The target is the Macro domain-containing protein from Bacillota.

Target sequence: MDIRFTNDNIFDVNAESIVYFTDNTLIGEKSNELIENAGERILETIQKLNGCPTGEVKIIPGYNLKQNYVFLSVLPEKIENKVEIELFKSLFNKLFILAEEYKISSFAIDVLYMQTIYGDNYIRLLNNIVRSTDMKYNDYTIYMSKEIN

Starting nanobody, numbered sequentially rather than by an antibody scheme: QVQLQESGGGLVQAGGSLRLSCAASGRTSSLLSMGWFRQAPGKEREFVAAVDFPFDVTYYADSVKGRFTISRDNAKNTVFLQMNSLKPEDTAVYYCAGQENSRNLRREEYYDYWGKGTQVTVSS

Computed backbone of the complex, before any changes:
Amino acid sequence: MDIRFTNDNIFDVNAESIVYFTDNTLIGEKSNELIENAGERILETIQKLNGCPTGEVKIIPGYNLKQNYVFLSVLPEKIENKVEIELFKSLFNKLFILAEEYKISSFAIDVLYMQTIYGDNYIRLLNNIVRSTDMKYNDYTIYMSKEIN
Amino acid sequence: QVQLQESGGGLVQAGGSLRLSCAASGRTSSLLSMGWFRQAPGKEREFVAAVDFPFDVTYYADSVKGRFTISRDNAKNTVFLQMNSLKPEDTAVYYCAGQENSRNLRREEYYDYWGKGTQVTVSS
Repeated sequence: MDIRFTNDNIFDVNAESIVYFTDNTLIGEKSNELIENAGERILETIQKLNGCPTGEVKIIPGYNLKQNYVFLSVLPEKIENKVEIELFKSLFNKLFILAEEYKISSFAIDVLYMQTIYGDNYIRLLNNIVRSTDMKYNDYTIYMSKEIN
Repeated sequence: QVQLQESGGGLVQAGGSLRLSCAASGRTSSLLSMGWFRQAPGKEREFVAAVDFPFDVTYYADSVKGRFTISRDNAKNTVFLQMNSLKPEDTAVYYCAGQENSRNLRREEYYDYWGKGTQVTVSS
């Protein structure tokens, strides 16, 4: 597994996919930047999904994006108990199952959003995912994008 | 191990139409997308159109959008390029290509299989 940190905007990263974090309606304000970069066709696709539960992930085409696929991912709003930790892990387990199905081995992850909602604890949470048995044997390239202020 | 064969090229007057076909054989279930690229004399090969198989989404170069339509048959072994309102600048060798990976389907370097090409000539 290859982990890379970058201050580049997530939409400029040369990866096969984007892991995009948004709310459980998928059409809230957090998704506006995705729609602006991907074009109007992605909005129709997102609307047909009828939302996405917390701890779940859905894959869609990237349309006008440089990346071919988007993992629409709904993180728990906080991580304060075992149930919320399991939702966080479940999201990434499902993401990597989908990645195998679609032959995806490179990901751009929006870690600025994770830092906003979890603080600096996001680093420990991500390290736990990266070091899990399900993940450490995969030949993945993960770009952790944190756009500069 | 996928073989691609184009057909349907030829000579046509400006404003006319042509339909290209690309038949795929071999391990066709391994393909994630198919597309069309073209190369005019003295120019680099350029993206024309592609279809993503998992979502059945189509993509077009700006120069052909609204004039060309890519489609796939129900058996998923043949891809078509319907070319309408043809212009002399559409004159090129058209290549069918197949992709087994999830890299950007508008970039020729990410395609694994290529046909031999079919000539399209648009007379003024």

Every structure and binding outcome described here was computed, and none was measured.

## Variant 1: Asp52 to Tyr

Changing Asp52 to Tyr in the nanobody's CDR2 gave a variant predicted to bind far worse than the starting design, which remained the current lead. Asp52 had formed a hydrogen bond with Tyr69, on a strand of the target. With tyrosine there, the binder could not be placed reliably. A bulky ring probably could not reproduce the short reach of the carboxylate.

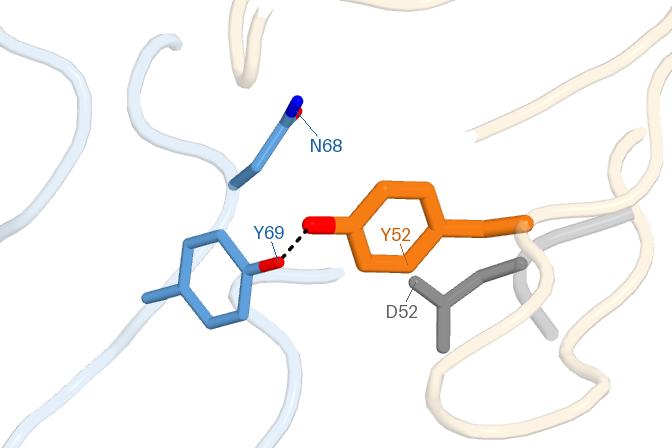
Asp52 to Tyr near target Asn68 and Tyr69, with the old side chain in gray, the new one in orange and target residues in blue. Throughout, dashed lines are the polar contacts of just the one model drawn; only those that persist from model to model count as bonds in the text.

## Variant 2: Gln99 to Arg, Leu105 to Tyr

Two CDR3 substitutions, Gln99 to Arg and Leu105 to Tyr, were together favored by the calculation and carried into a new lead. Gln99 had made no lasting contact, and Arg99 only grazed target Asn68. Leu105 had bonded to Asn68 through its main chain, whereas Tyr105 formed a hydrogen bond to the backbone of target Tyr63. Binder Asp52 also settled against target Tyr69. A polar tip able to reach an exposed loop backbone was a plausible advantage, although neither substitution was tested separately here.

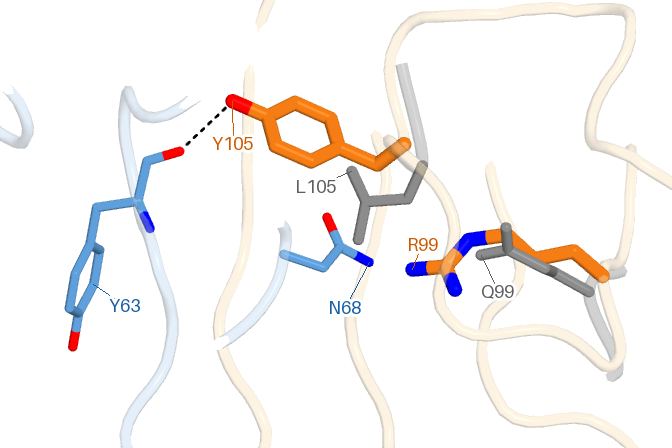
Leu105 to Tyr and Gln99 to Arg, shown with target Tyr63 and Asn68.

## Variant 3: Val57 to Pro, Ser102 to Thr

Val57 to Pro in CDR2, combined with Ser102 to Thr in CDR3, was predicted to bind much worse than the current lead. Val57 had rested on target Tyr63. Binder Ser102 had lain against target Glu16 and Tyr69, with hydrogen bonds to Asn68 and the backbone of Tyr102. No dependable complex emerged for the variant. Proline restricts the main chain and threonine adds a branch, so either might have disturbed the fit.

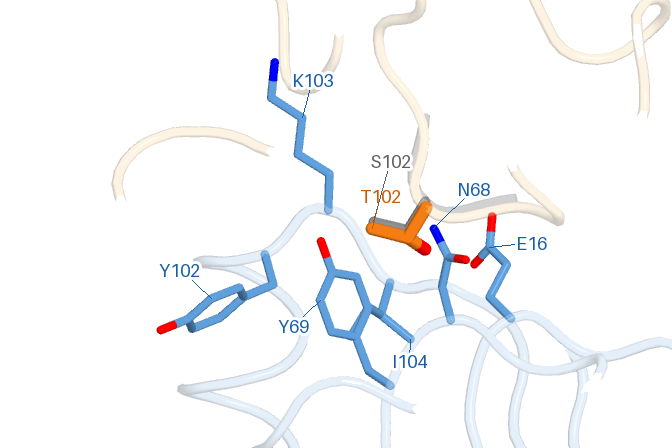
Ser102 to Thr, overlaid on the earlier pose, with target Glu16, Asn68, Tyr69, Tyr102, Lys103 and Ile104.

## Variant 4: Pro54 to Gln

The calculation favored Pro54 to Gln in CDR2, and this substitution joined the lead. Proline had simply leaned on target Tyr102, a helix residue. Glutamine preserved that contact and added a hydrogen bond to the same residue's backbone. The gain probably came from a side chain that could both lie along the tyrosine and offer a polar partner to its main chain.

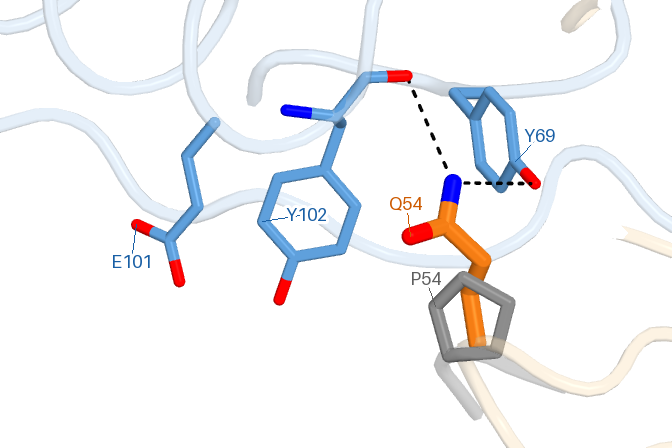
Pro54 to Gln beside target Tyr69, Glu101 and Tyr102.

## Variant 5: Tyr105 to Ile, Glu108 to Gly

With Tyr105 to Ile and Glu108 to Gly in CDR3, the nanobody was predicted to bind worse, and both were set aside. Ile105 gave up the hydrogen bond to the backbone of target Tyr63 and made a main-chain bond to Asn68, as leucine had. Binder Arg106 took up the Tyr63 backbone, apparently without making good the loss. Position 108 had no persistent contact in either form, though glycine may have loosened the loop.

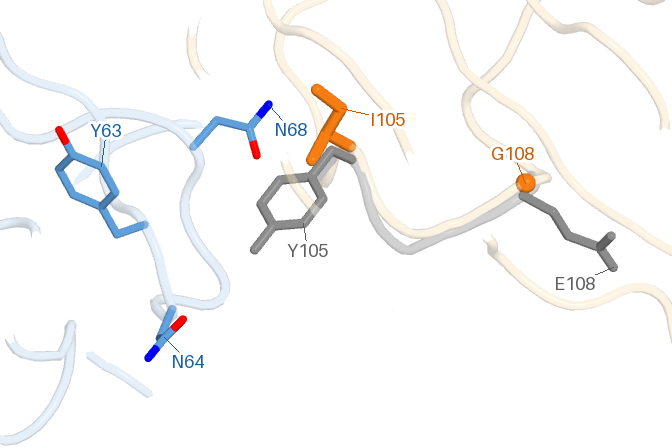
Tyr105 to Ile and Glu108 to Gly, with target Tyr63, Asn64 and Asn68.

## Variant 6: Asp52 to Tyr, Val57 to Asp

Pairing Asp52 to Tyr with Val57 to Asp in CDR2 was strongly disfavored by the calculation. In the current lead, Asp52 touched and hydrogen-bonded to target Tyr69, while Val57 lay against target Pro61 and Tyr63. The variant had no well-defined binding mode. Tyr52 had already been costly alone, so the additional effect of putting a charge against those largely nonpolar rings could not be judged.

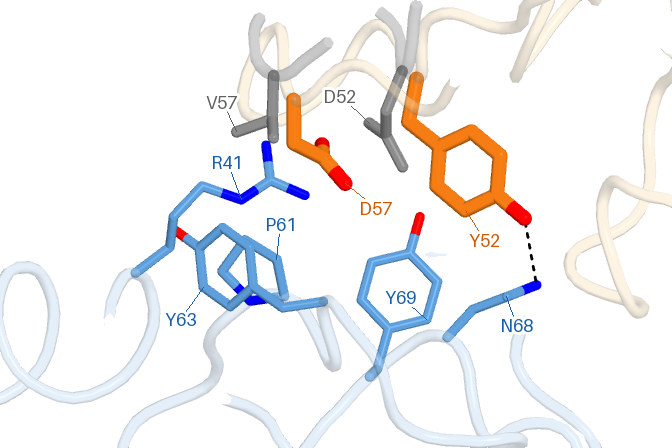
Asp52 to Tyr and Val57 to Asp among target Arg41, Pro61, Tyr63, Asn68 and Tyr69.

## Variant 7: Val57 to Leu, Tyr110 to Ile

A variant carrying Val57 to Leu in CDR2 and Tyr110 to Ile in CDR3 was predicted to bind far worse. Val57 had fitted against target Pro61 and Tyr63, and Tyr110 had formed a hydrogen bond with target Asn14. The new complex was too uncertain to read. Leucine is longer than valine and isoleucine has no hydroxyl, so crowding, a lost bond or both could have been responsible.

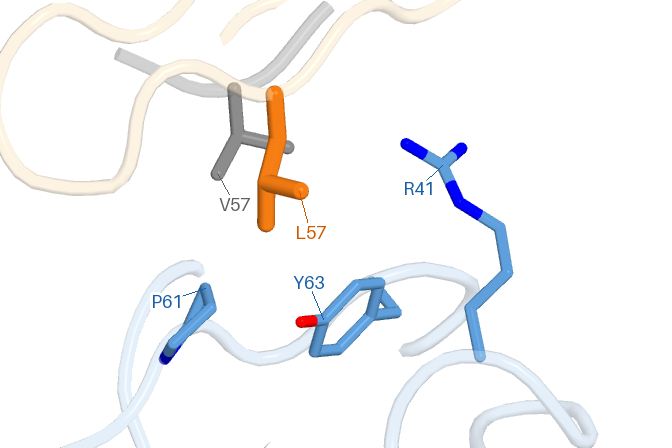
Val57 to Leu near target Arg41, Pro61 and Tyr63.

## Variant 8: Phe55 to Leu, Ser102 to Thr

Phe55 to Leu in CDR2 with Ser102 to Thr in CDR3 was predicted to bind about as well as the current lead, which was retained. Phe55 had covered a hydrophobic patch formed by target Ile59, Ile60, Pro61, Tyr69 and Tyr102. The smaller leucine kept this footprint except for Ile59.

Binder Thr102 held on to target Asn68 and Tyr69, hydrogen-bonded to Glu16, and lay against Lys103 and Ile104. It lacked serine's bonds to the backbones of target Tyr102 and Lys103, and binder Asp52 no longer nestled against Tyr69. Gains and losses may have canceled.

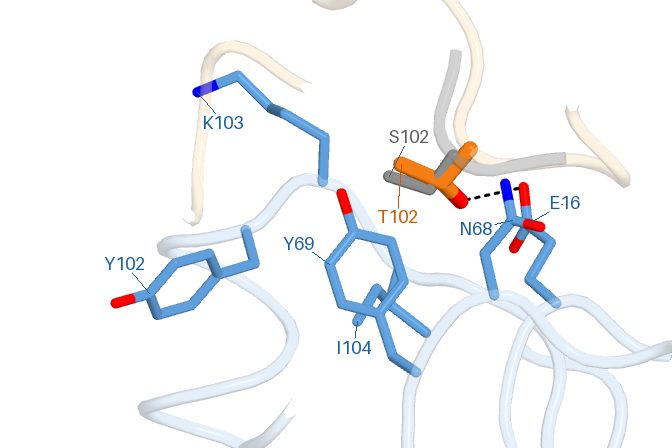
Ser102 to Thr amid target Glu16, Asn68, Tyr69, Tyr102, Lys103 and Ile104.

## Variant 9: Phe55 to Val, Tyr105 to Glu

The calculation heavily disfavored Phe55 to Val together with Tyr105 to Glu. These removed the CDR2 ring from the hydrophobic patch and the CDR3 side chain that reached the backbone of target Tyr63, and no credible arrangement of the two proteins remained. Valine may have been too short to cover the patch, while a charged glutamate cannot donate a hydrogen bond as tyrosine can.

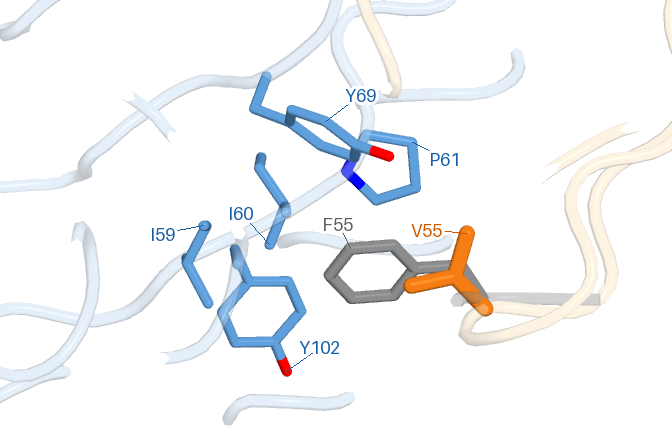
Phe55 to Val, overlaid on the earlier pose, with target Ile59, Ile60, Pro61, Tyr69 and Tyr102.

## Variant 10: Gln54 to Arg, Tyr105 to Pro

Gln54 to Arg in CDR2 and Tyr105 to Pro in CDR3 yielded a nanobody predicted to bind worse than the current lead. Arg54 kept glutamine's interactions with target Tyr102 and also touched and hydrogen-bonded to Tyr69, although binder Asp52 lost its close fit there. Pro105 merely brushed target Asn68, leaving the Tyr63 backbone to binder Arg106. The loss of Tyr105 seemed the likelier cost, but the pair did not establish this.

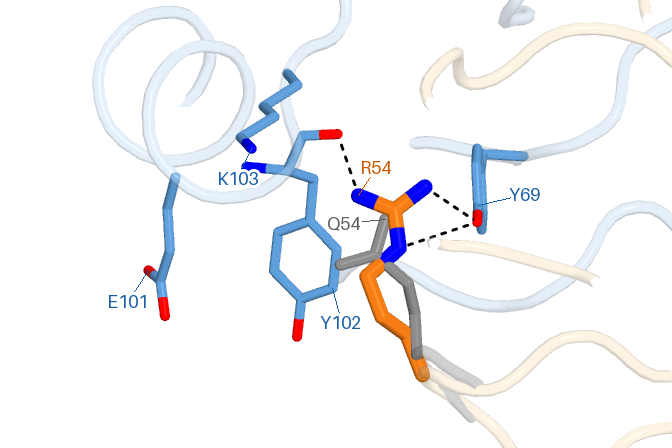
Gln54 to Arg beside target Tyr69, Glu101, Tyr102 and Lys103.

## Variant 11: Asp52 to Ser

The single CDR2 substitution Asp52 to Ser was predicted to bind far worse. Serine made no sustained contact with the target, so both the hydrogen bond and the packing against Tyr69 disappeared. Binder Phe55 also slipped away from target Ile59. With a smaller and a larger replacement both disfavored, aspartate appeared to have the length and chemistry to engage Tyr69, and perhaps to position the loop around Phe55.

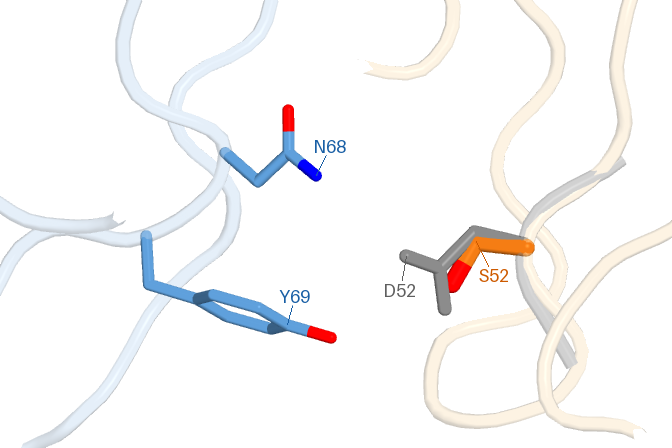
Asp52 to Ser near target Asn68 and Tyr69.

## Variant 12: Phe55 to Tyr, Tyr105 to Leu

Phe55 to Tyr in CDR2, accompanied by Tyr105 to Leu in CDR3, was sharply disfavored by the calculation. The binder's position on the target became uncertain. Tyrosine brought a hydroxyl to the hydrophobic patch, where it may have lacked room or a partner. Leucine, meanwhile, had no side-chain group to maintain the bond to the backbone of target Tyr63, so the cost could not be assigned to either site.

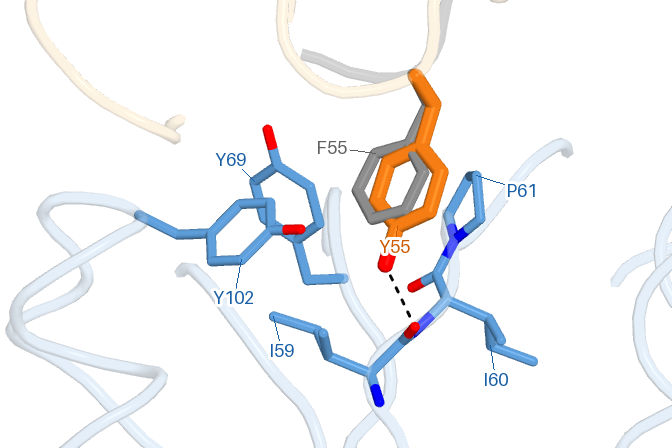
Phe55 to Tyr against target Ile59, Ile60, Pro61, Tyr69 and Tyr102.

## Variant 13: Phe55 to Trp, Tyr59 to Phe

Making both Phe55 to Trp and Tyr59 to Phe in CDR2 left the nanobody predicted to bind much worse. Phe55 had occupied the hydrophobic patch and binder Tyr59 had rested on target Tyr63, but the variant gave no trustworthy structure. Tryptophan may have been too large for the patch. The missing hydroxyl at binder position 59 could also have mattered.

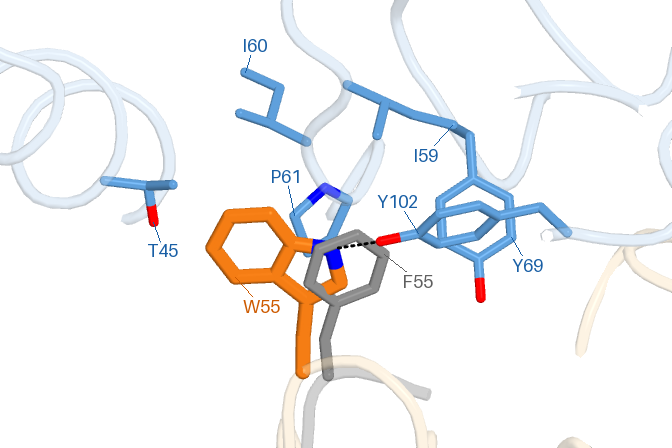
Phe55 to Trp with target Thr45, Ile59, Ile60, Pro61, Tyr69 and Tyr102.

## Variant 14: Ser30 to Lys, Asn104 to Asp

Ser30 to Lys in CDR1 with Asn104 to Asp in CDR3 was predicted to bind better, and the pair entered the lead. Ser30 had only skimmed target Lys103, and Lys30 found no regular partner. Asn104 had bonded to the backbone of target Lys66, whereas Asp104 lay against that lysine and paired with it main chain to main chain. Their opposite charges may have helped, though the substitutions were not separated.

The surrounding CDR3 contacts shifted as well. Arg99 gained a hydrogen bond to target Asn68, and binder Ser102 formed new main-chain bonds with Glu16 and Asn68. That serine released the backbones of target Tyr102 and Lys103, and binder Arg103 left Glu16.

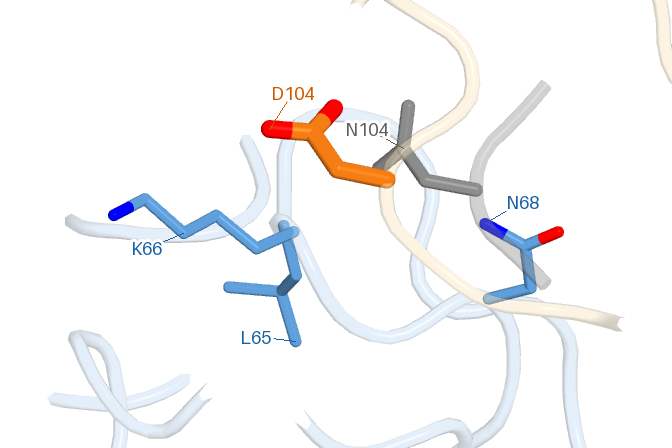
Asn104 to Asp alongside target Leu65, Lys66 and Asn68.

## Variant 15: Tyr110 to Ser

Tyr110 to Ser in CDR3 was disfavored by the calculation. In the current lead, Tyr110 made only glancing contact with target Asn14, and serine lost even that. Elsewhere, binder Gln54 lost its contact with target Tyr69 and its bond to the Tyr102 backbone, and Arg99 let go of Asn68. Binder Ser102 and Arg103 recovered contacts with target Tyr102 and Glu16, respectively. These scattered changes suggested that the ring supported the shape of the binding loops.

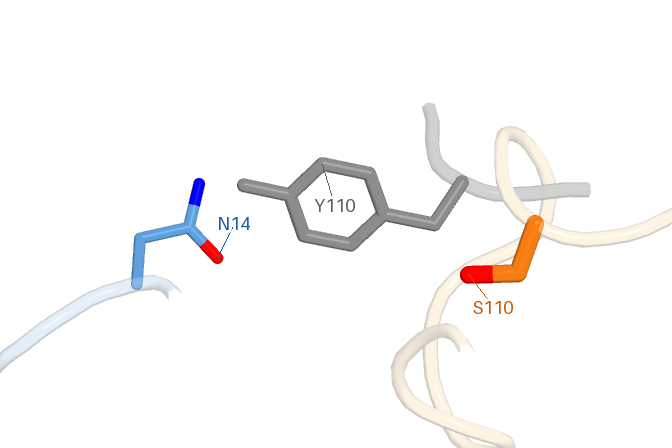
Tyr110 to Ser near target Asn14.

## Variant 16: Phe55 to Glu

With Phe55 to Glu as its only substitution, the nanobody was predicted to bind far worse and had no convincing place on the target. The CDR2 ring had spanned target Ile59, Ile60, Pro61, Tyr69 and Tyr102. Glutamate probably supplied too little nonpolar surface, and burying its charge there would have carried a high desolvation cost.

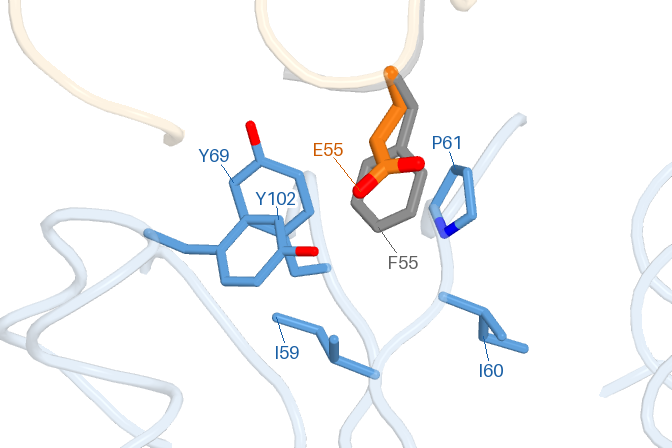
Phe55 to Glu, overlaid on the earlier pose, with target Ile59, Ile60, Pro61, Tyr69 and Tyr102.

## Variant 17: Tyr105 to Leu

The calculation strongly disfavored Tyr105 to Leu, which restored the starting residue at this CDR3 position. Leucine lost the hydrogen bond to the backbone of target Tyr63 and scarcely reached Asn68. The bond from binder Arg99 to Asn68 also vanished, as did the recently gained main-chain bonds from binder Ser102 to Glu16 and Asn68. This isolated the value of Tyr105 in the current lead and suggested that it steadied much of CDR3.

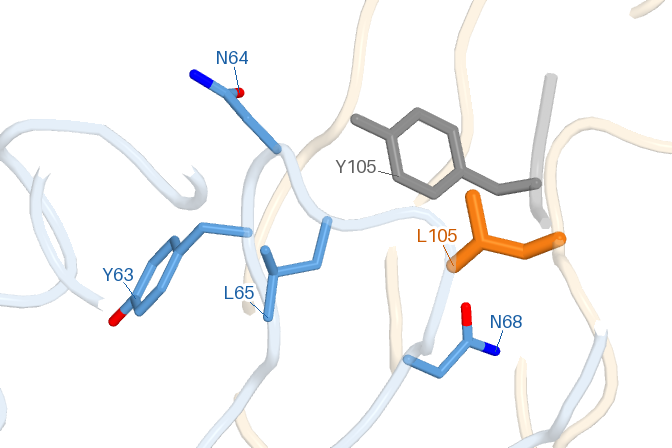
Tyr105 to Leu beside target Tyr63, Asn64, Leu65 and Asn68.

## Variant 18: Phe55 to Leu, Ser102 to Thr

Phe55 to Leu and Ser102 to Thr, the pair from variant 8, were now predicted to bind far worse than the current lead. Leu55 again missed target Ile59. Binder Thr102 bonded to target Glu16 and Asn68 and touched Tyr69, but lacked serine's snug fit against the first two and its backbone pairing with Asn68. Binder Arg99 lost its bond to Asn68, Asp104 lost its backbone pairing with target Lys66, and Gln54 traded packing on Tyr69 for a hydrogen bond. A previously neutral pair had become costly, perhaps because the rearranged CDR3 left less room for threonine's methyl group.

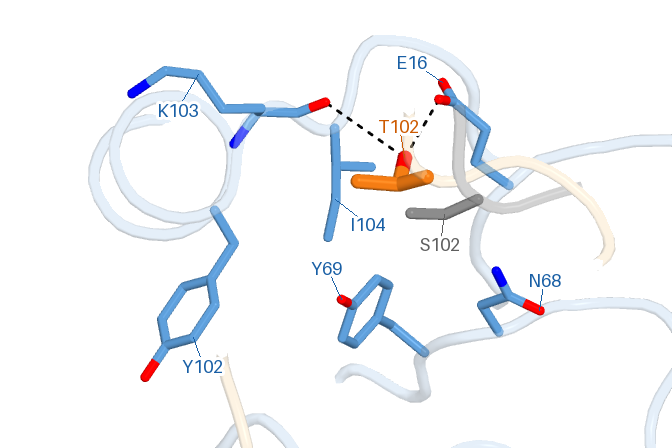
Ser102 to Thr with target Glu16, Asn68, Tyr69, Tyr102, Lys103 and Ile104.

## The resulting design and its target

Variant 14 was the best design overall, predicted to bind far better than the starting nanobody and with a confidently modelled interface. It carried Ser30 to Lys, Pro54 to Gln, Gln99 to Arg, Asn104 to Asp and Leu105 to Tyr.

Final sequence: QVQLQESGGGLVQAGGSLRLSCAASGRTSKLLSMGWFRQAPGKEREFVAAVDFQFDVTYYADSVKGRFTISRDNAKNTVFLQMNSLKPEDTAVYYCAGRENSRDYRREEYYDYWGKGTQVTVSS

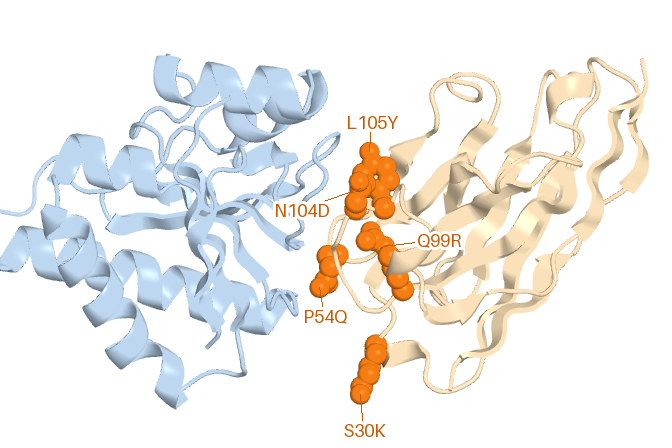
The whole final complex, with the target in pale blue, the binder in pale orange and side chains that differ from the start as orange spheres.

The predictions favored a binder that covered a hydrophobic patch with CDR2 and hydrogen-bonded to the neighboring target loop with CDR3. In CDR2, they called for phenylalanine at 55 on the patch around target Ile59, Ile60 and Pro61, a short carboxylate at 52 facing target Tyr69, and glutamine at 54 reaching the backbone of target Tyr102. Val57 and Tyr59 supplied packing against target Tyr63. Every variant that replaced Val57 was disfavored, though each carried another substitution.

In CDR3, the predictions favored tyrosine at 105 bonding to the backbone of target Tyr63, and retention of the ring at 110. The preferred design also placed a small serine at 102 beside target Glu16 and Asn68, arginine at 99 toward Asn68, and aspartate at 104 against target Lys66, although none of these was tested alone.

The clearest things to avoid were a negative charge at binder position 55, tyrosine or serine at 52, and an aliphatic side chain at 105. The calculation also gave no support to resizing the residue at 55 or adding a branch at 102, changes that were tolerated together in one lead and strongly disfavored in the next.